Interviewer: What is the target, and where does the antibody meet it?

Designer: It is mitochondrial glutaredoxin-2 from Endopterygota, a group of insects. The site spans several helices, a stretch of strand and adjoining loops. The structures are modeled, so every effect on binding is a prediction, not a measurement.

Interviewer: The target sequence is: MSSKKLDLVKKLIESDFVVIFSKTFCPHCNVTKNIFEDIDQNFTAIELDRRKDCEEIQKVLKRITGARTVPRVFVNGVFIGGASDVKELYENGDLLKYLNNYNRT

The starting Fv is: VH: EVQLVQSGAEVKKPGESLKISCQAFGYDFILYPTEWIRQMPGQGLEWIGLINLFLSRINYNENFKGQATLSADKSSSTAYLQWSSLKASDTAMYFCARPGGKSATLFRLAYWGQGTMVTVSS VL: DVVMTQTPLSLPVTPGEPASISCTSGQSLAEYVPSSSLHWYLQKPGQSPKLLIYKVSNRFSGVPDRFSGSGSGTDFTLKISRVEAEDVGVYFCSQRLGTPITFGQGTKLEIK

This is the structural model for those sequences.
């Protein structure tokens, strides 16, 4: 794994307020996108299955998040979890609190 | 095993500066923020700030902006707290700490250094 | 900043008896503390603080099951079902809705 791919992933993470590393066919990824849509939160999805460097990016995601699975969800550069984590935050009312306080993490 | 090892106790005079260290072991230092907390004698805990090397971010408690400076050396896996122009009221135990995981939902302070006692007296 | 208020500040307990510590986010409506940000720490005499309970009710690794946490909204409780001599120290609640982290003033648990 090269430092170039770590830098690329960092740039992708910082490219929008909400960034979702995703695969186009993933049901968990679609649920996660629907949650952000439900709360009117714009996001950027990085569709890994449509990239030539998918495997390299997933290796970096494993290093920086602890898992290579999708979705990997970032808010203001900070990893907040996968699909089950986002769903939990949404259902208990904490997701909007994290979004509204992003500049303090 | 995750471990944070701090530099030894210091005795300072008012107006002097401070630089204490916190060396990380057993984890990837760049991937976790290092956070700093102080505890004045017989009192509670005050959060000073954090340094996040992966995101290239430093956040300070507003009460300590201009006094505290956070830095780190990636090659030695060491974080530093600097304090300019110490006052007697800065006498405290200073701790470094790291959150429990990489996710924002894991940002509780799970691992703490042993503390560095700083005494400021004339 | 979110103000965290603990009661009692001093808690003498007979060994084997239960103990209960309360943590309340401040009286202002703006200081509602979400459950995902509420944690408890124990600082034993001469030691650094150690994480005890995270996200209201989850025991950190190695924490005995006699410790439990509960609560919601602005009111949270730490309970020890049977106090042991090793449980002496100062208990802190904290919140982290972002930065800064704020701590309760501490509850000193000691053996009668």

We call its heavy and light chains HC and LC, and number each sequentially. What happens with HC Arg57Thr?

Designer: This CDR-H2 arginine rests against target Asn76 and hydrogen-bonds to its backbone. The mutation is predicted to be very damaging. No reliable pose emerges, perhaps because threonine cannot reach that backbone.

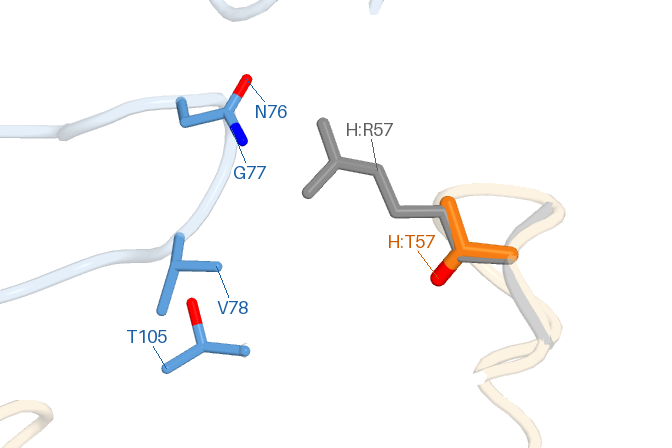
HC Arg57Thr overlaid on the reference pose, with the old side chain gray, the new one orange, and target Asn76, Gly77 and Val78 blue. Here and below, any dashes link polar atoms that lie close in one sampled model; the text counts only contacts that most of the models share.

Interviewer: And nearby HC Leu55Val?

Designer: The leucine lies against target Gly77. Valine gives a far poorer predicted binder, with no dependable placement. Glycine has no side chain, so touching it may require leucine's length.

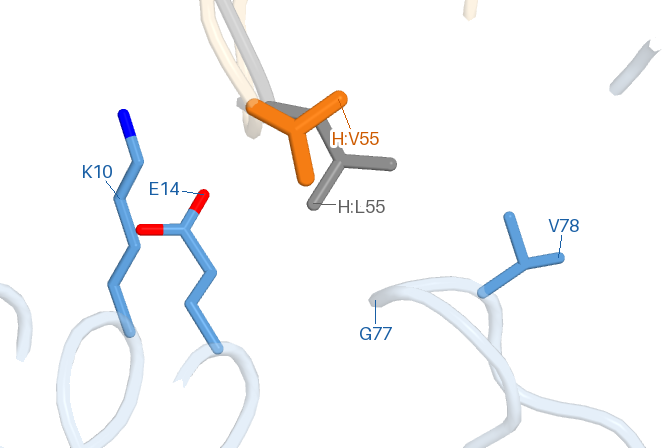
HC Leu55Val overlaid on the reference pose, near target Gly77 and Val78.

Interviewer: What about HC Ser103Leu, in CDR-H3?

Designer: The serine touches target Phe79 and hydrogen-bonds to the Ile80 backbone. This variant is predicted to bind much more weakly. Its pose is uncertain, plausibly because leucine adds bulk and removes the hydroxyl.

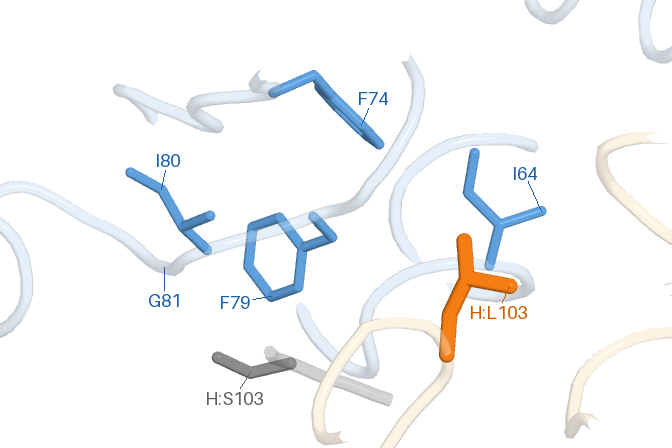
HC Ser103Leu overlaid on the reference pose, near target Phe79, Ile80 and Gly81.

Interviewer: How does HC Phe54Ile fare?

Designer: This CDR-H2 residue nestles among target Leu6, Lys10, Ile13 and Ile64, its backbone hydrogen-bonding to Lys10. Predicted binding is far weaker, and no convincing complex forms. Isoleucine probably cannot cover the patch as the ring does.

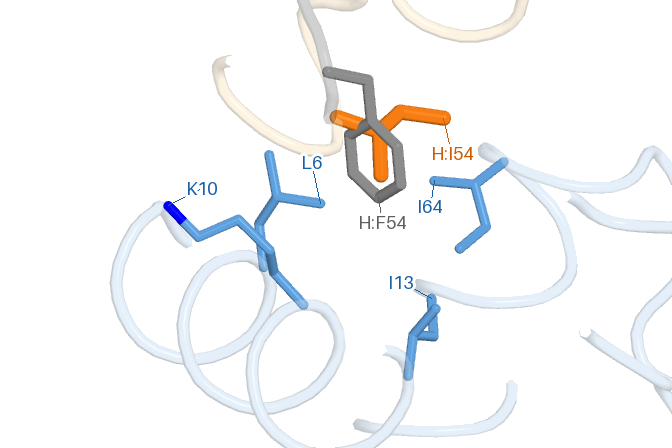
HC Phe54Ile with target Leu6, Lys10, Ile13 and Ile64.

Interviewer: And LC Leu97Lys?

Designer: This CDR-L3 leucine leans on target Lys97 and Asn101. Lysine is predicted to be highly damaging. Its contacts cannot be assigned, but repulsion from the target's lysine is a plausible cause.

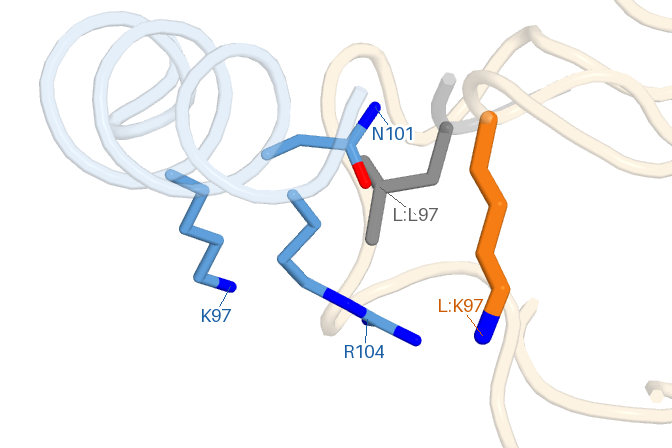
LC Leu97Lys with target Lys97, Asn101 and Arg104.

Interviewer: What does HC Asp28Glu do?

Designer: The aspartate, in CDR-H1, forms a salt bridge with target Arg63. The variant is predicted to bind more tightly and becomes the reference. Glutamate keeps the bridge and also packs against Arg63, probably thanks to its extra methylene.

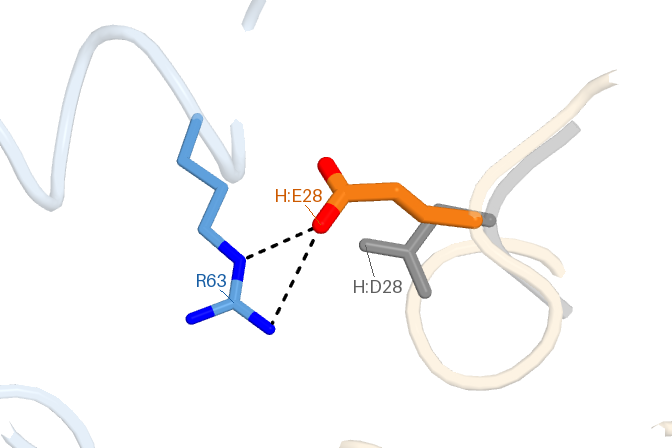
HC Asp28Glu with target Arg63.

Interviewer: What about HC Ser103Gly?

Designer: Serine still meets target Phe79 and the Ile80 backbone. Glycine makes a much poorer predicted binder, without a trustworthy pose. Since it adds no bulk, the missing hydroxyl is a likely problem shared with leucine.

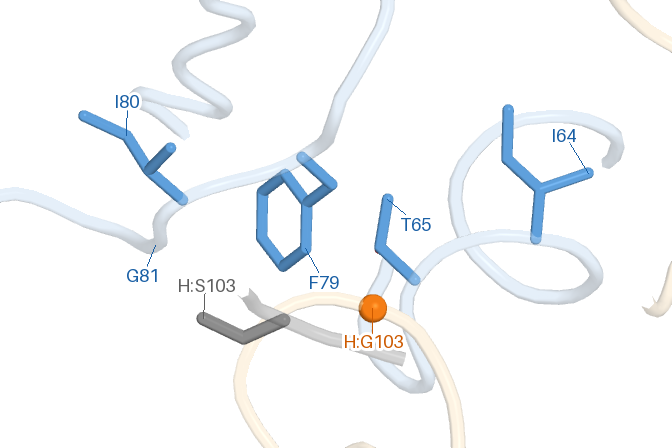
HC Ser103Gly with target Phe79, Ile80 and Gly81.

Interviewer: And LC Ser36Glu, in CDR-L1?

Designer: In this reference, the serine only grazes target Leu89, Asp94 and Tyr98. The variant is predicted to bind more weakly. Glutamate finds no lasting contact, possibly because Asp94 repels it. Elsewhere, HC Ala104 trades target Tyr102 for Tyr98, HC Phe107 gains target Thr105, and LC Leu97 loses target Asn101.

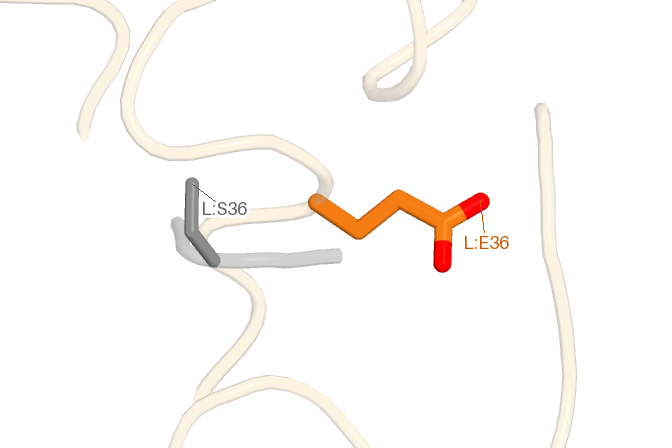
LC Ser36Glu, with the reference binder overlaid on the new pose and no target residue close enough to draw.

Interviewer: How about HC Leu31Phe?

Designer: This CDR-H1 leucine contacts target Arg63 and Ile64. The mutation is predicted to be advantageous and joins HC Glu28 in the reference. Phenylalanine keeps both contacts and reaches target Leu6, likely covering the hydrophobic patch more fully. LC Ser36 also gains hydrogen bonds to target Asp94.

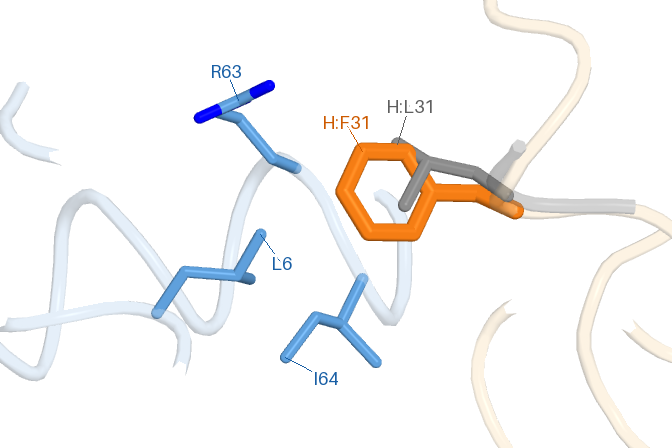
HC Leu31Phe with target Leu6, Arg63 and Ile64.

Interviewer: What follows from HC Lys102Tyr?

Designer: The CDR-H3 lysine lies along target Ile64 and Thr65 and hydrogen-bonds to the Arg63 backbone. Tyrosine is predicted to be severely damaging, leaving the pose unresolved. A flexible, positive side chain may suit this helix end better than a rigid ring.

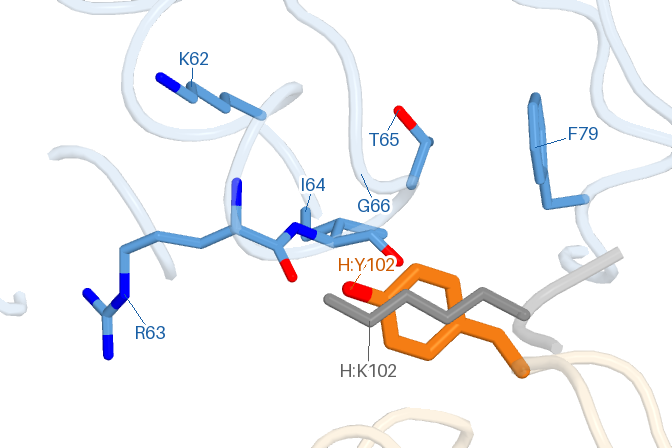
HC Lys102Tyr overlaid on the reference pose, near target Arg63, Ile64 and Thr65.

Interviewer: And HC Thr105Leu, in the same loop?

Designer: The threonine touches target Leu89 and Tyr98. The result is a poorer predicted binder. Leucine keeps Tyr98 but exchanges Leu89 for Ile80, while HC Phe107 loses target Val78. The larger side chain may shift the loop.

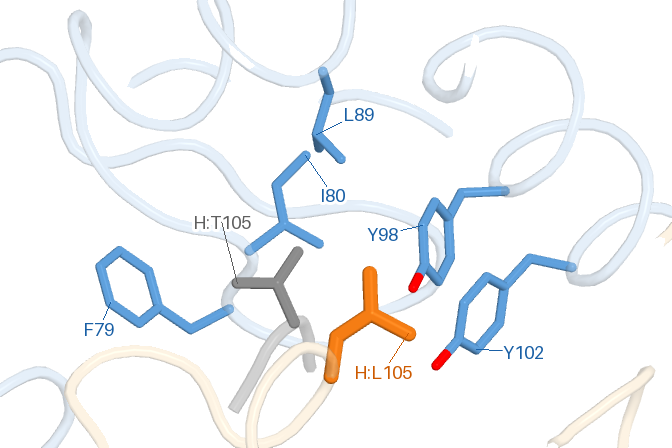
HC Thr105Leu with target Ile80, Leu89 and Tyr98.

Interviewer: What about HC Ser103Lys?

Designer: It replaces the serine holding target Phe79 and the Ile80 backbone. Binding is predicted to be much weaker, and the placement is unreliable. Lysine can donate hydrogen bonds but is probably too long to reproduce this one.

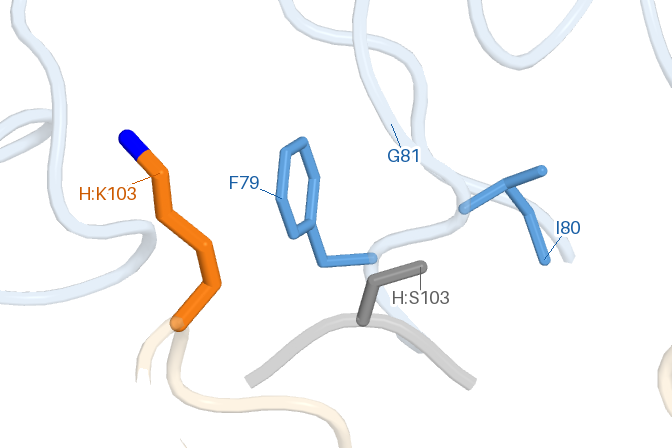
HC Ser103Lys overlaid on the reference pose, near target Phe79, Ile80 and Gly81.

Interviewer: How does HC Arg108Tyr fare?

Designer: This CDR-H3 arginine has no consistent target contact. The variant is a better predicted binder and becomes the reference. Tyrosine has no such contact either, but HC Ala104 gains target Tyr98 and LC Tyr32 gains target Arg104, while LC Lys55 loses its salt bridge to target Glu88. The effect may be indirect; the contacts do not settle it.

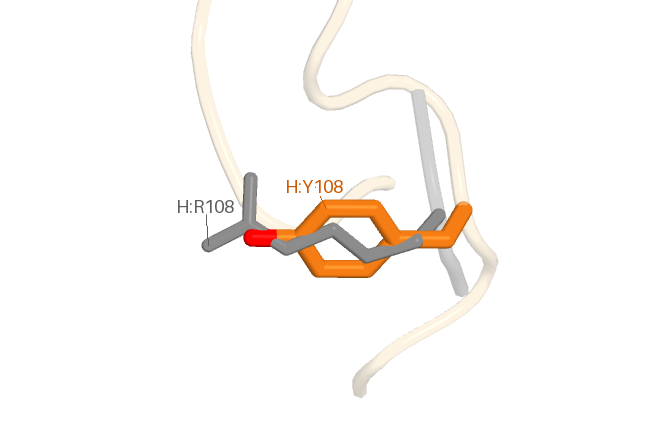
HC Arg108Tyr, with no target residue close enough to draw.

Interviewer: And HC Ser103Trp?

Designer: The serine again sits against target Phe79, bonded to the Ile80 backbone. Tryptophan is predicted to be very damaging, and no credible pose results. Like the other replacements, it presumably cannot supply a compact hydrogen bond to the strand.

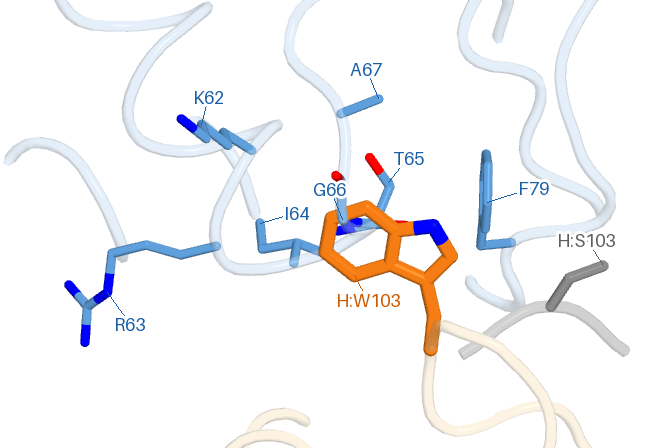
HC Ser103Trp overlaid on the reference pose, near target Ile64, Thr65 and Phe79.

Interviewer: What does LC Ser35Leu do?

Designer: This CDR-L1 serine hydrogen-bonds through its backbone to target Asp94. Leucine is predicted to be tolerated, with about the same binding, so the reference stays. The bond persists, probably because it needs no particular side chain. LC Leu97 gains contacts with target Lys97, Tyr98 and Tyr102. Perhaps offsetting that, HC Ser103, HC Thr105 and LC Tyr32 lose their links to target Ile80, Tyr98 and Asn101, respectively.

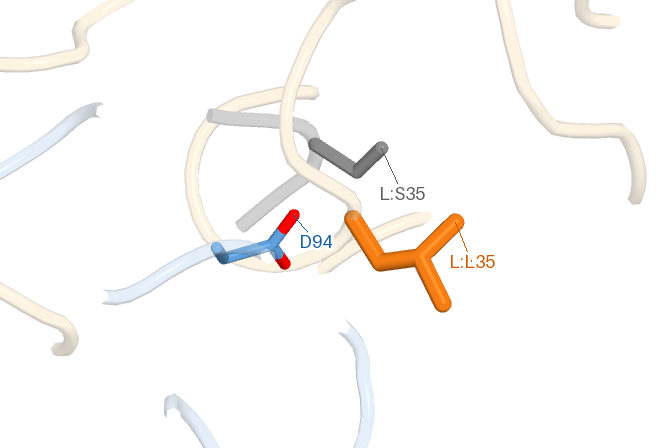
LC Ser35Leu with target Asp94.

Interviewer: What about HC Arg57Leu?

Designer: The arginine hydrogen-bonds to the backbone of target Asn76. This variant is predicted to bind more weakly. Leucine makes no stable contact, and LC Tyr32 loses target Arg104. As with threonine, the lost bond likely matters, though that does not explain why leucine costs less.

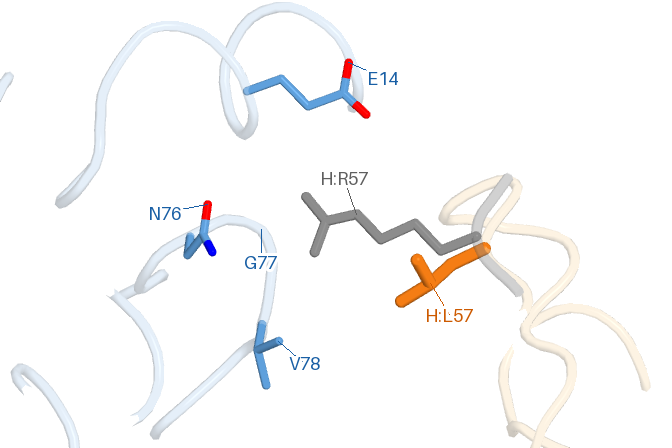
HC Arg57Leu with target Glu14, Asn76, Gly77 and Val78.

Interviewer: Which design comes out best overall?

Designer: HC Asp28Glu/Leu31Phe/Arg108Tyr, with the LC unchanged. It is a far better predicted binder than the start, and its interface is modeled with confidence.

Its sequence is: VH: EVQLVQSGAEVKKPGESLKISCQAFGYEFIFYPTEWIRQMPGQGLEWIGLINLFLSRINYNENFKGQATLSADKSSSTAYLQWSSLKASDTAMYFCARPGGKSATLFYLAYWGQGTMVTVSS VL: DVVMTQTPLSLPVTPGEPASISCTSGQSLAEYVPSSSLHWYLQKPGQSPKLLIYKVSNRFSGVPDRFSGSGSGTDFTLKISRVEAEDVGVYFCSQRLGTPITFGQGTKLEIK

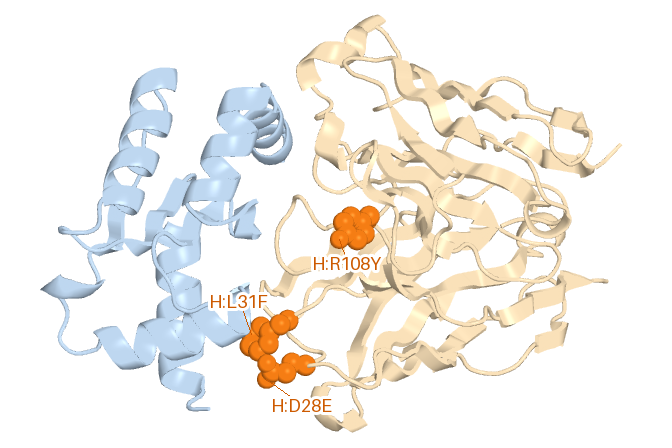
The final complex, with the target pale blue, the binder pale orange and HC Asp28Glu/Leu31Phe/Arg108Tyr as orange spheres.

Interviewer: So what does this target want from a binder?

Designer: The predictions favor phenylalanines at HC 31 and 54 over target Leu6 and Ile64, and glutamate at HC 28 against target Arg63. They favor side chains that hydrogen-bond to the target's backbone: HC Arg57, Lys102 and the small Ser103. Leucine suits HC 55 and LC 97, threonine suits HC 105, and tyrosine is preferred to arginine at HC 108, for unclear reasons.

LC 35, which makes its contact through the backbone, accepts serine or leucine. The predictions argue against replacing HC Ser103, shortening the CDR-H2 contact side chains, adding bulk at HC 102 or 105, and placing like charges near target Asp94 or Lys97.